# Substitutions in a nanobody against steroid Delta-isomerase

The target was steroid Delta-isomerase from Alphaproteobacteria.

Target sequence: MTPNDKTALVRTYFERLTASDTDGIVRLFEDDAHVISPFLGKMHAAEFFEKLGNASDASKLTVFDVLLGENGDSAAAHFEYDWTLKSGEQFVFQGVDYFKFGESGRFASMSIFYDTHPVREDVGDKYALA

Starting nanobody: EVQLVESGGGVVQPGGSLRLSCAASGFTFSSYVMSWVRQAPGKGPEWVSSISTDGRIALYADSVKGRFTISRDNSKNTLYLQMNSLRPEDTALYYCARDDRVFSFGGDLSYFDHSSQGTLVTVSS

Here is the predicted structure of the unmutated complex.
């Protein structure tokens, strides 16, 4: 795959996520691929995206940057996720997805990094010495 | 049908310890994030702790951090909360909850529906 092919695949993932196209998302992943996330841990990609689709009423993804790994087998994307649950409740958060490409050129894995603890004000600026 | 049954509550003096259990049935327990939620008399529900599906990652409310430990045994479909150094303000009805969402954030209670009975913890002299 060329660098342009890799970034196109990553951007297609976010487009399909915004479109709520669960089957189309799963087809971007190898059959044995998995997603790793802070709370769901390691899960088969098809299972992960079925759960996400079932939980979601709407998804809006804004991609800030797509970065390619230096060895050609990985990419990262920095994004904002405007996530609306079926209850109507809405969460807006930022994260990074780290992708590994498989031999087929599809994703072999995706690791999701997002801040699960929204409160950091209690620690304040403890590195700002008086 | 999803069922969650809490147990292990009781009356304990300040500084004491209790271990709560939550027996889960009617769903694939190991596929879900689990949380403890408590409700003190006359107050709204308060998120206490959440644990990842494989038990490797846990979050705690600041009020319990360092004193409470969440754990799970997926082979027994059971969630636990070890409560040490108990304080009067820990007095509450404690519920376990299944998080039906994919992304979880500390402090969030959108998944909590009060469907279980809870287990009462009373911390008093």
């Amino acid at each position: 795959m060329t660098p342009n092919d890799k970034t196109a695949l990553v951007r297609t993932y976010f487009e399909r996520l915004t479109a709520s196209d669960t089957d189309g998302i799963v087809r971007l992943f190898e059959d044995d691929a998995h997603v790793i996330s802070p709370f769901l841990g390691k899960m088969h990609a098809a299972e992960f995206f079925e759960k996400l689709g079932n939980a979601s009423d709407a998804s809006k993804l804004t991609v800030f940057d797509v970065l390619l790994g230096e060895n050609g087998d990985s990419a990262a994307a920095h994004f904002e996720y405007d996530w609306t649950l079926k209850s109507g409740e809405q969460f807006v958060f930022q994260g990074v997805d780290y992708f590994k490409f498989g031999e087929s050129g599809r994703f072999a894995s995706m690791s999701i990094f997002y801040d699960t603890h929204p409160v950091r004000e209690d620690v304040g600026d403890k590195y700002a010495l008086a | 049908e999803v069922q969650l049954v809490e147990s292990g509550g009781g009356v304990v003096q300040p500084g004491g310890s209790l271990r709560l259990s939550c027996a889960a049935s009617g769903f694939t327990f190991s596929s879900y994030v689990m949380s403890w939620v408590r409700q003190a008399p006359g107050k709204g529900p308060e998120w206490v702790s959440s644990i990842s599906t494989d038990g490797r990652i846990a979050l705690y409310a600041d009020s319990v951090k360092g004193r409470f430990t969440i754990s799970r045994d997926n082979s027994k479909n059971t969630l636990y909360l070890q409560m040490n150094s108990l304080r009067p303000e820990d007095t509450a009805l404690y519920y376990c909850a299944r998080d039906d969402r994919v992304f979880s954030f500390g402090g969030d209670l959108s998944y909590f529906d009060h469907s279980s009975q809870g287990t009462l913890v009373t911390v008093s002299s």

All complexes described here were modeled, and all binding outcomes are predictions drawn from those models.

## F103V, S104N and S110N

The first mutant altered the binder's CDR3 loop (numbering is sequential along each chain). F103 lay among target L52, Y81, W83, F93, I112 and Y114. S104 touched target F39 and made a backbone hydrogen bond to Y114, while S110 grazed target L85 and E89.

The predicted effect was strongly negative. No reliable complex emerged, and loss of the aromatic ring was a plausible cause, though not an isolated one.

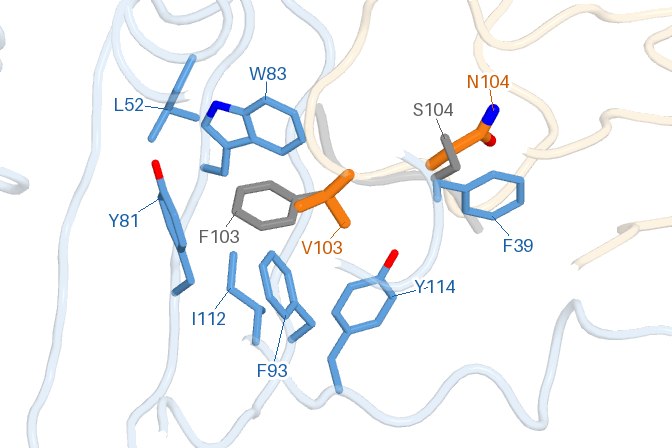
F103V and S104N, with old side chains gray, new ones orange, and target residues including F39, W83 and Y114 blue. Here and below, any dashes link polar atoms that lie close in one sampled model; the discussion ignores those that don't recur across predictions.

## G107P

Binder G107, further along CDR3, had no lasting contact with the target. Proline here was expected to hurt badly. The mutant could not be placed with confidence, perhaps because proline restricted the backbone in a way that this version of the loop could not accommodate.

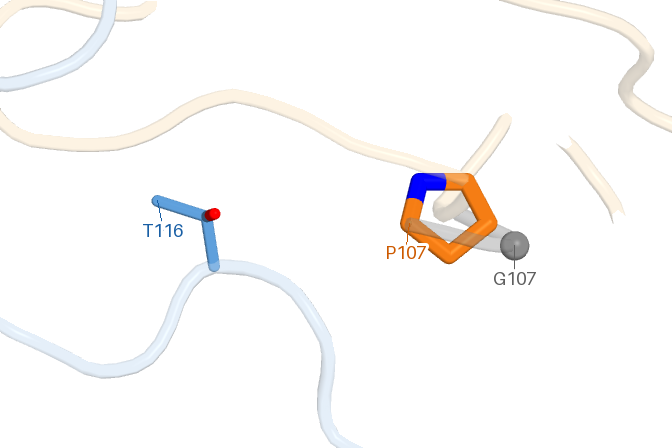
G107P laid onto the earlier design's pose, with target T116.

## S31V and F103L

Binder S31, in CDR1, made a backbone hydrogen bond to target K51, and F103 occupied the target's aromatic patch around Y81 and W83. The pair of substitutions was predicted to weaken binding. The binding geometry became uncertain. Leucine kept the hydrophobic character of position 103 but may have lacked the flat face suited to that patch.

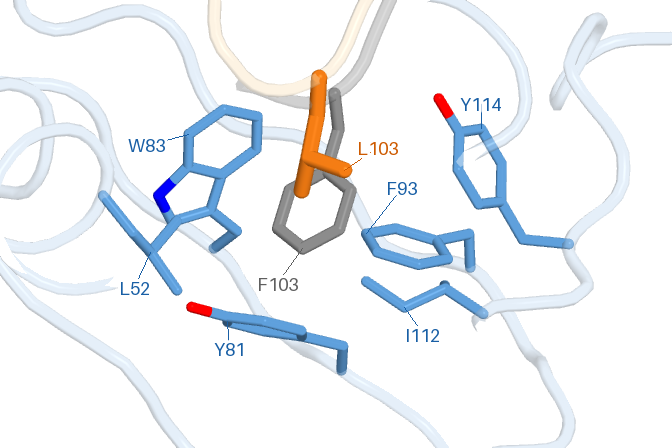
F103L with target L52, Y81, W83, F93, I112 and Y114.

## F103M

This mutant changed only binder F103, the ring set against the target's aromatic patch. The predicted effect was negative, leaving the starting design as the running best. No dependable placement was found, suggesting that a flexible hydrophobic chain could not stand in for a rigid ring.

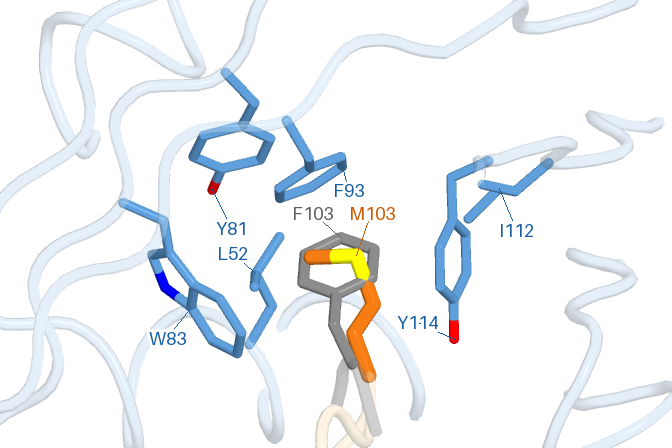
F103M with target L52, Y81, W83, F93, I112 and Y114.

## G107P, D108S and L109E

Of these consecutive binder residues, only D108 steadily engaged the target, resting against F91 with its negative charge near that of E89. The combination was predicted to strengthen binding and became the running best.

The binder shifted. P107 brushed target E89, while S108 and E109 found no regular partner. Binder I57 gained target T116, binder R101 exchanged target W83 and L85 for F39, and binder F103 lost target I112. Relief of charge repulsion at 108 may have contributed, but no substitution could be credited separately. Given its result alone, G107P apparently depended on its neighbors.

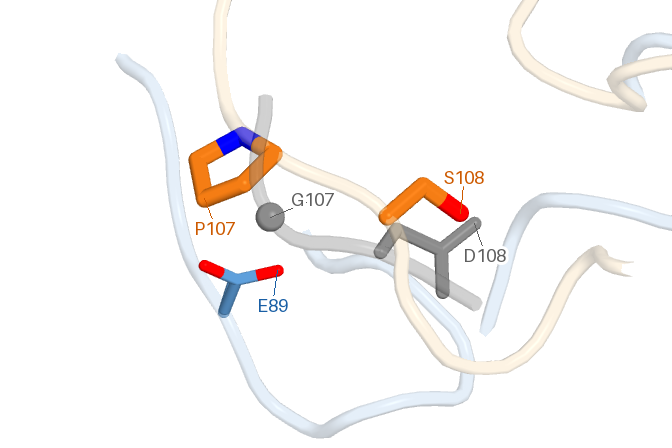
D108S and G107P with target E89, the old binder laid onto the new pose.

## V102F and F105A

Binder V102 sat against target L40, F48, K51 and L52, and binder F105 against target W83, F91, F93 and Y114. Enlarging the first and truncating the second was expected to hurt severely. The model settled on no clear arrangement. Crowding at 102, lost aromatic surface at 105, or both could have been responsible.

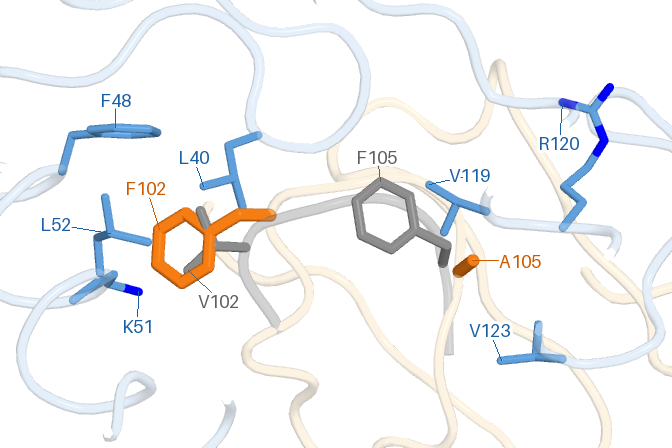
V102F and F105A with target residues including L40, F48, K51 and L52.

## V33Q, S52Q and S104L

Binder V33, S52 and S104, one from each CDR, converged on target F39. S104 also touched target T116 and formed hydrogen bonds with its backbone and with Y114. Binding was predicted to weaken greatly, and the new contacts could not be established. Three longer side chains may have left too little room for the target's ring.

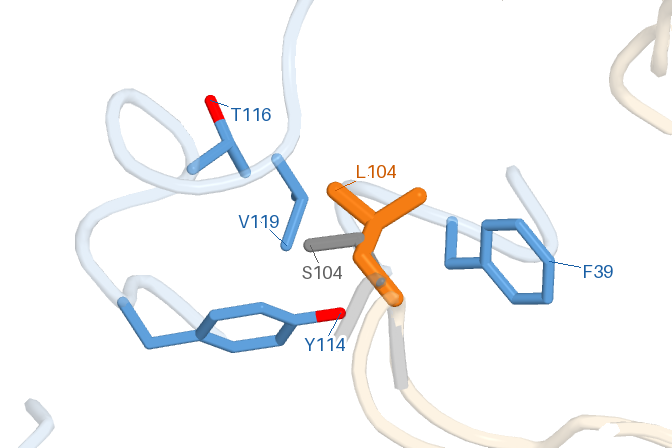
S104L with target F39, Y114, T116 and V119.

## S104P

Here binder S104 changed alone, from a position touching target F39 and hydrogen-bonded to Y114 and T116. The predicted effect was positive, and proline was carried forward.

In a shifted complex, P104 lay against target F39, Y114 and V119, while binder R101 left F39. Both of the serine's hydrogen bonds were gone. Compact nonpolar packing and a stiffer loop probably outweighed their loss.

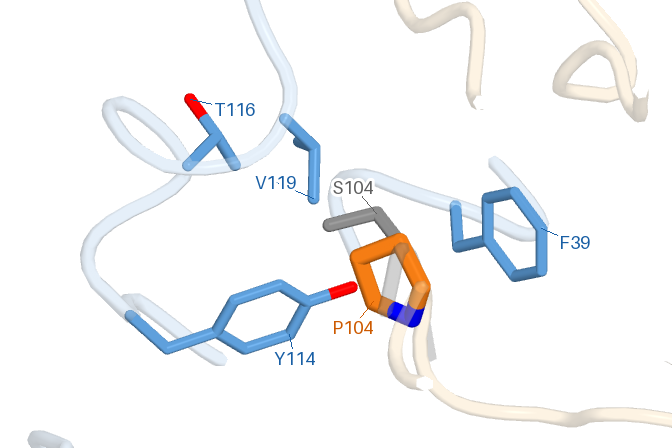
S104P with target F39, Y114, T116 and V119.

## F105Y

This substitution added a hydroxyl to binder F105, which contacted target F91, F93 and Y114. It was predicted to weaken binding sharply.

The binder moved, and Y105 hydrogen-bonded to target Y13 and D97 amid residues including L17, F48, F79, Y81 and I112. These extensive contacts did not explain the result, although burying polar groups or displacing the binder may have cost more than they returned.

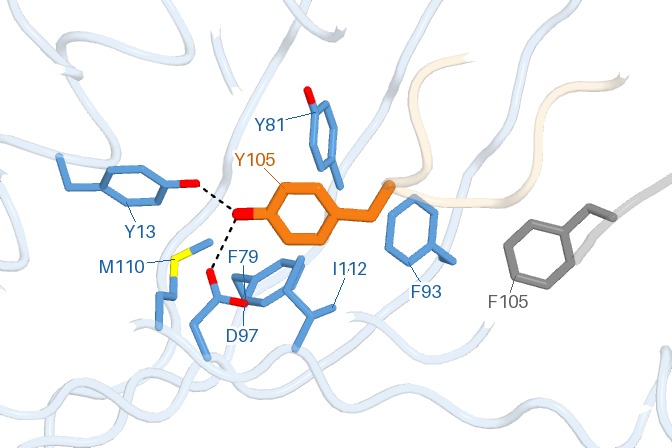
F105Y with target residues including Y13, F79, Y81 and D97, the old binder laid onto the new pose.

## F103V and E109H

Binder F103 touched target L52, Y81, W83, F93 and Y114, whereas E109 had no consistent partner. The predicted effect of replacing both was strongly negative.

V103 retained only target W83. Binder H109 hydrogen-bonded to target E89, and binder R101 and F105 picked up target F39 and V119, respectively. Those gains apparently could not offset the missing ring.

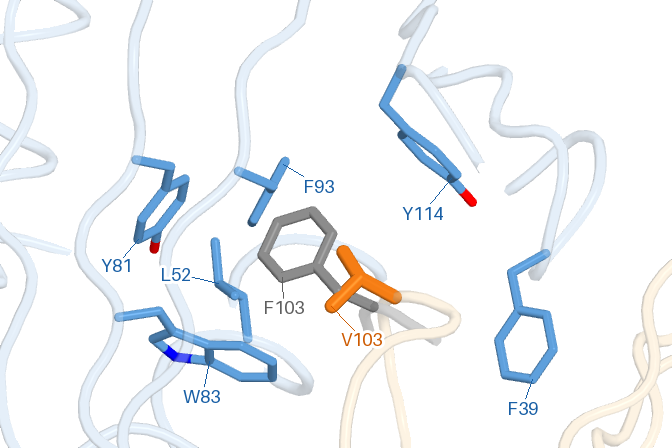
F103V with target F39, L52, Y81, W83, F93 and Y114.

## F105I

Isoleucine replaced the binder ring that met target F91, F93 and Y114. This was expected to hurt considerably. I105 kept target F91 and F93 and reached W83, but lost Y114. Together with the tyrosine mutant, this suggested a site preferring a side chain that was both flat and nonpolar.

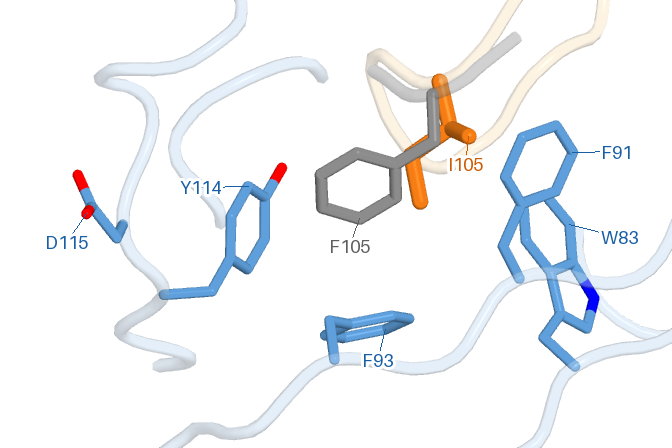
F105I with target W83, F91, F93, Y114 and D115.

## V33L, T53D and P107L

Binder V33 touched target F39, and P107 skimmed target E89 and F91. Binder T53, in CDR2, shared a backbone-to-backbone hydrogen bond with target F39 and lay against L40, bonding to its backbone too.

A large weakening of binding was predicted, with no trustworthy complex to inspect. Aspartate may have been poorly suited to close packing against the target's backbone, though either leucine could also have contributed.

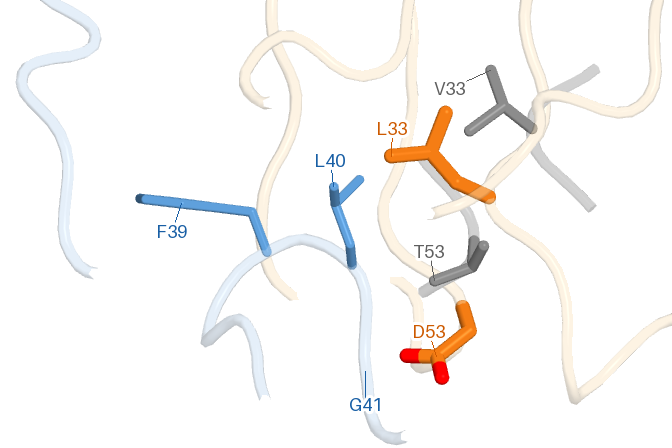
T53D and V33L with target F39, L40 and G41.

## R101V

Binder R101, early in CDR3, contacted target L85 in the running best. For valine, the predicted effect was heavily negative. V101 touched target F39 instead. Arginine's reach or charge may have mattered, but this modest change in contacts did not account for so large an effect.

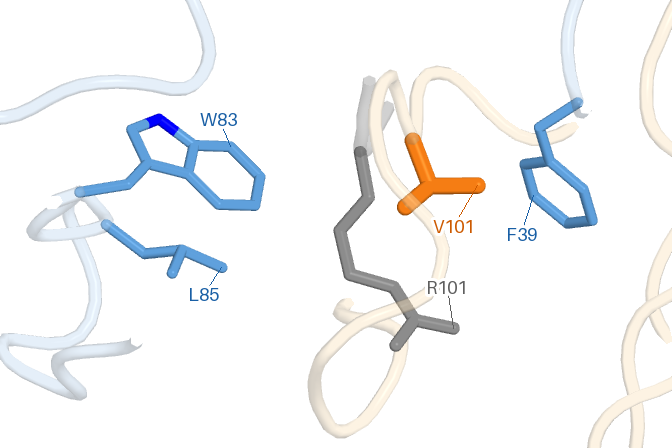
R101V with target F39, W83 and L85.

## A58T and Y111F

Binder A58, at the end of CDR2, only grazed target V119, and Y111 in CDR3 made no persistent target contact. The two substitutions were expected to help, and both joined the running best.

Neither new residue steadily touched the target, but binder T53 gained a hydrogen bond to the backbone of target G41. The benefit was probably indirect, perhaps through loop positioning, and could not be assigned to either substitution.

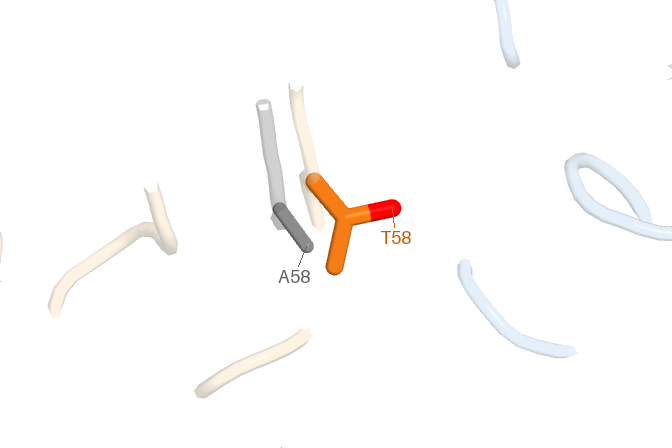
A58T, with no target residue close enough to be drawn.

## S31W and G55N

Binder S31 now made only glancing contact with target M43, E47 and K51, while G55 in CDR2 had no stable partner. This mutant was predicted to weaken binding substantially.

W31 lay against target E47 and hydrogen-bonded to it, N55 brushed target A130, and the binder shifted. Accommodating the bulky indole or losing glycine's flexibility may have disturbed the wider fit.

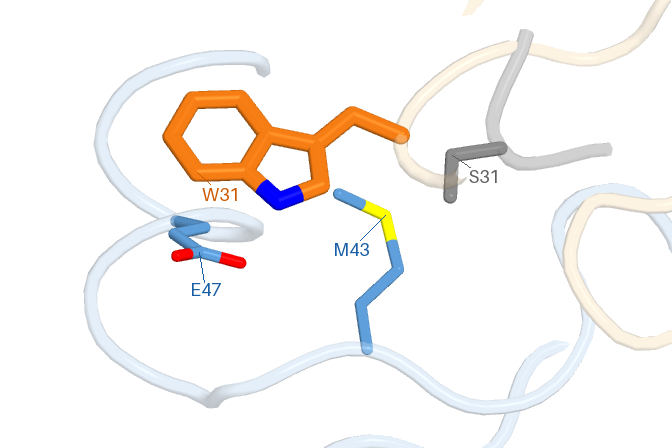
S31W with target M43 and E47.

## F103H

Histidine placed a smaller, polar ring where binder F103 met target L52, Y81, W83, F93 and Y114. It was expected to hurt greatly.

H103 kept only target W83. As the complex rearranged, binder R101 gained target F39 and binder T53 lost its bond to target G41. Aromaticity alone therefore seemed insufficient without phenylalanine's size and hydrophobicity.

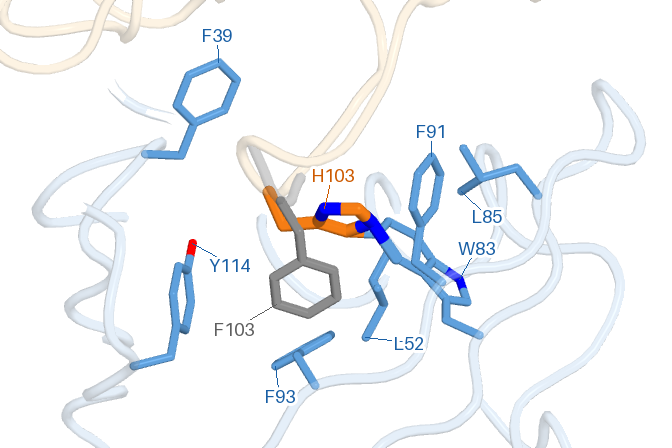
F103H with target residues including L52, W83, F93 and Y114.

## P104S, E109L and S110G

Two of these substitutions restored starting residues. Binder P104 rested on target F39 and Y114, E109 sat near the like-charged target E89, and S110 had no sustained contact. The predicted effect was strongly negative.

S104 touched target F39 and T116 and recovered its backbone bond to Y114, while L109 reached target A55. However, binder T53 lost its hydrogen bonds to target L40 and G41, and binder V102 lost L40. A looser hold on that target loop may have outweighed the removal of a repulsive charge.

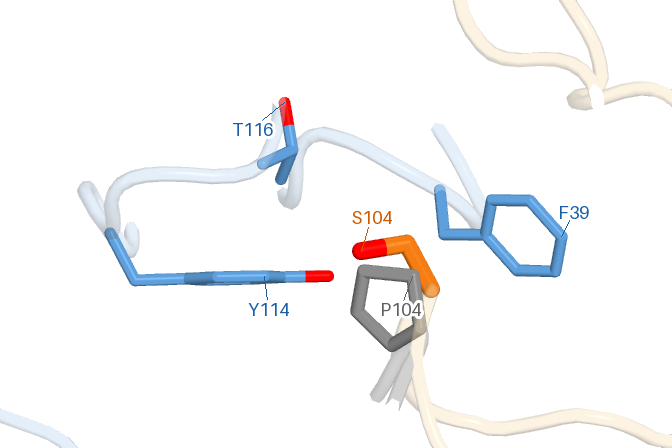
P104S with target F39, Y114 and T116.

## V33Y, V102S and F103I

Binder V33 touched target F39, V102 met target L40, K51 and L52, and F103 covered the target's aromatic patch. Changing all three was predicted to weaken binding markedly, and the binder's position was left unresolved. Added bulk at 33, polarity at 102 and loss of the ring at 103 were all plausible causes.

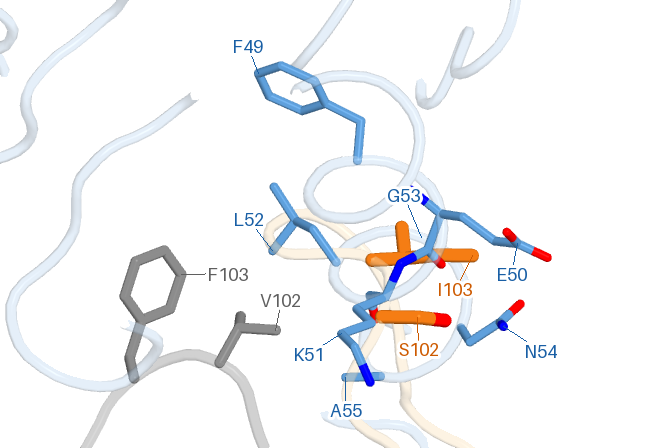
F103I and V102S laid onto the earlier design's pose, with target residues F49 through A55.

## The resulting design

The overall best carried A58T, S104P, G107P, D108S, L109E and Y111F. It was predicted to bind far better than the starting nanobody, and its interface was modeled with confidence.

Final sequence: EVQLVESGGGVVQPGGSLRLSCAASGFTFSSYVMSWVRQAPGKGPEWVSSISTDGRITLYADSVKGRFTISRDNSKNTLYLQMNSLRPEDTALYYCARDDRVFPFGPSESFFDHSSQGTLVTVSS

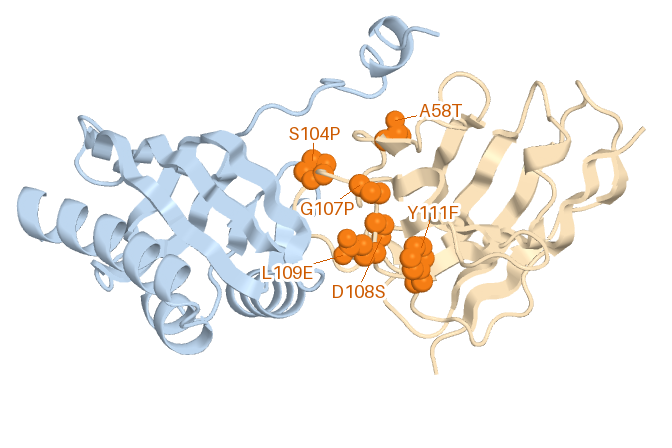
The whole final complex, with the target pale blue, the binder pale orange and side chains that differ from the start as orange spheres.

## What this target wants from a binder

The predictions favored a hydrophobic CDR3 segment laid across the target's aromatic surface. Binder V102 supplied a small nonpolar group beside target L40, K51 and L52, and proline was preferred to serine at 104, against target F39 and Y114. Phenylalanine was favored both at 103, facing target L52, Y81, W83, F93 and Y114, and at 105, facing target F91, F93 and Y114. Even single replacements of these rings with methionine or histidine at 103, or tyrosine or isoleucine at 105, were expected to hurt.

The other anchor was the target loop from P38 to G41. Binder V33, S52, I57 and L59 gathered around target F39, while binder T53 hydrogen-bonded along the loop's backbone. The predictions favored keeping 33, 52 and 53 compact and uncharged, although these positions, like 102, were changed only in combination.

Around these anchors, the models preferred retaining binder R101, taking P107, S108 and E109 as a set, and pairing T58 with F111, even though E109 remained near target E89. They disfavored mutants that added bulk around target F39, or that gained new hydrogen bonds while disturbing the established aromatic packing.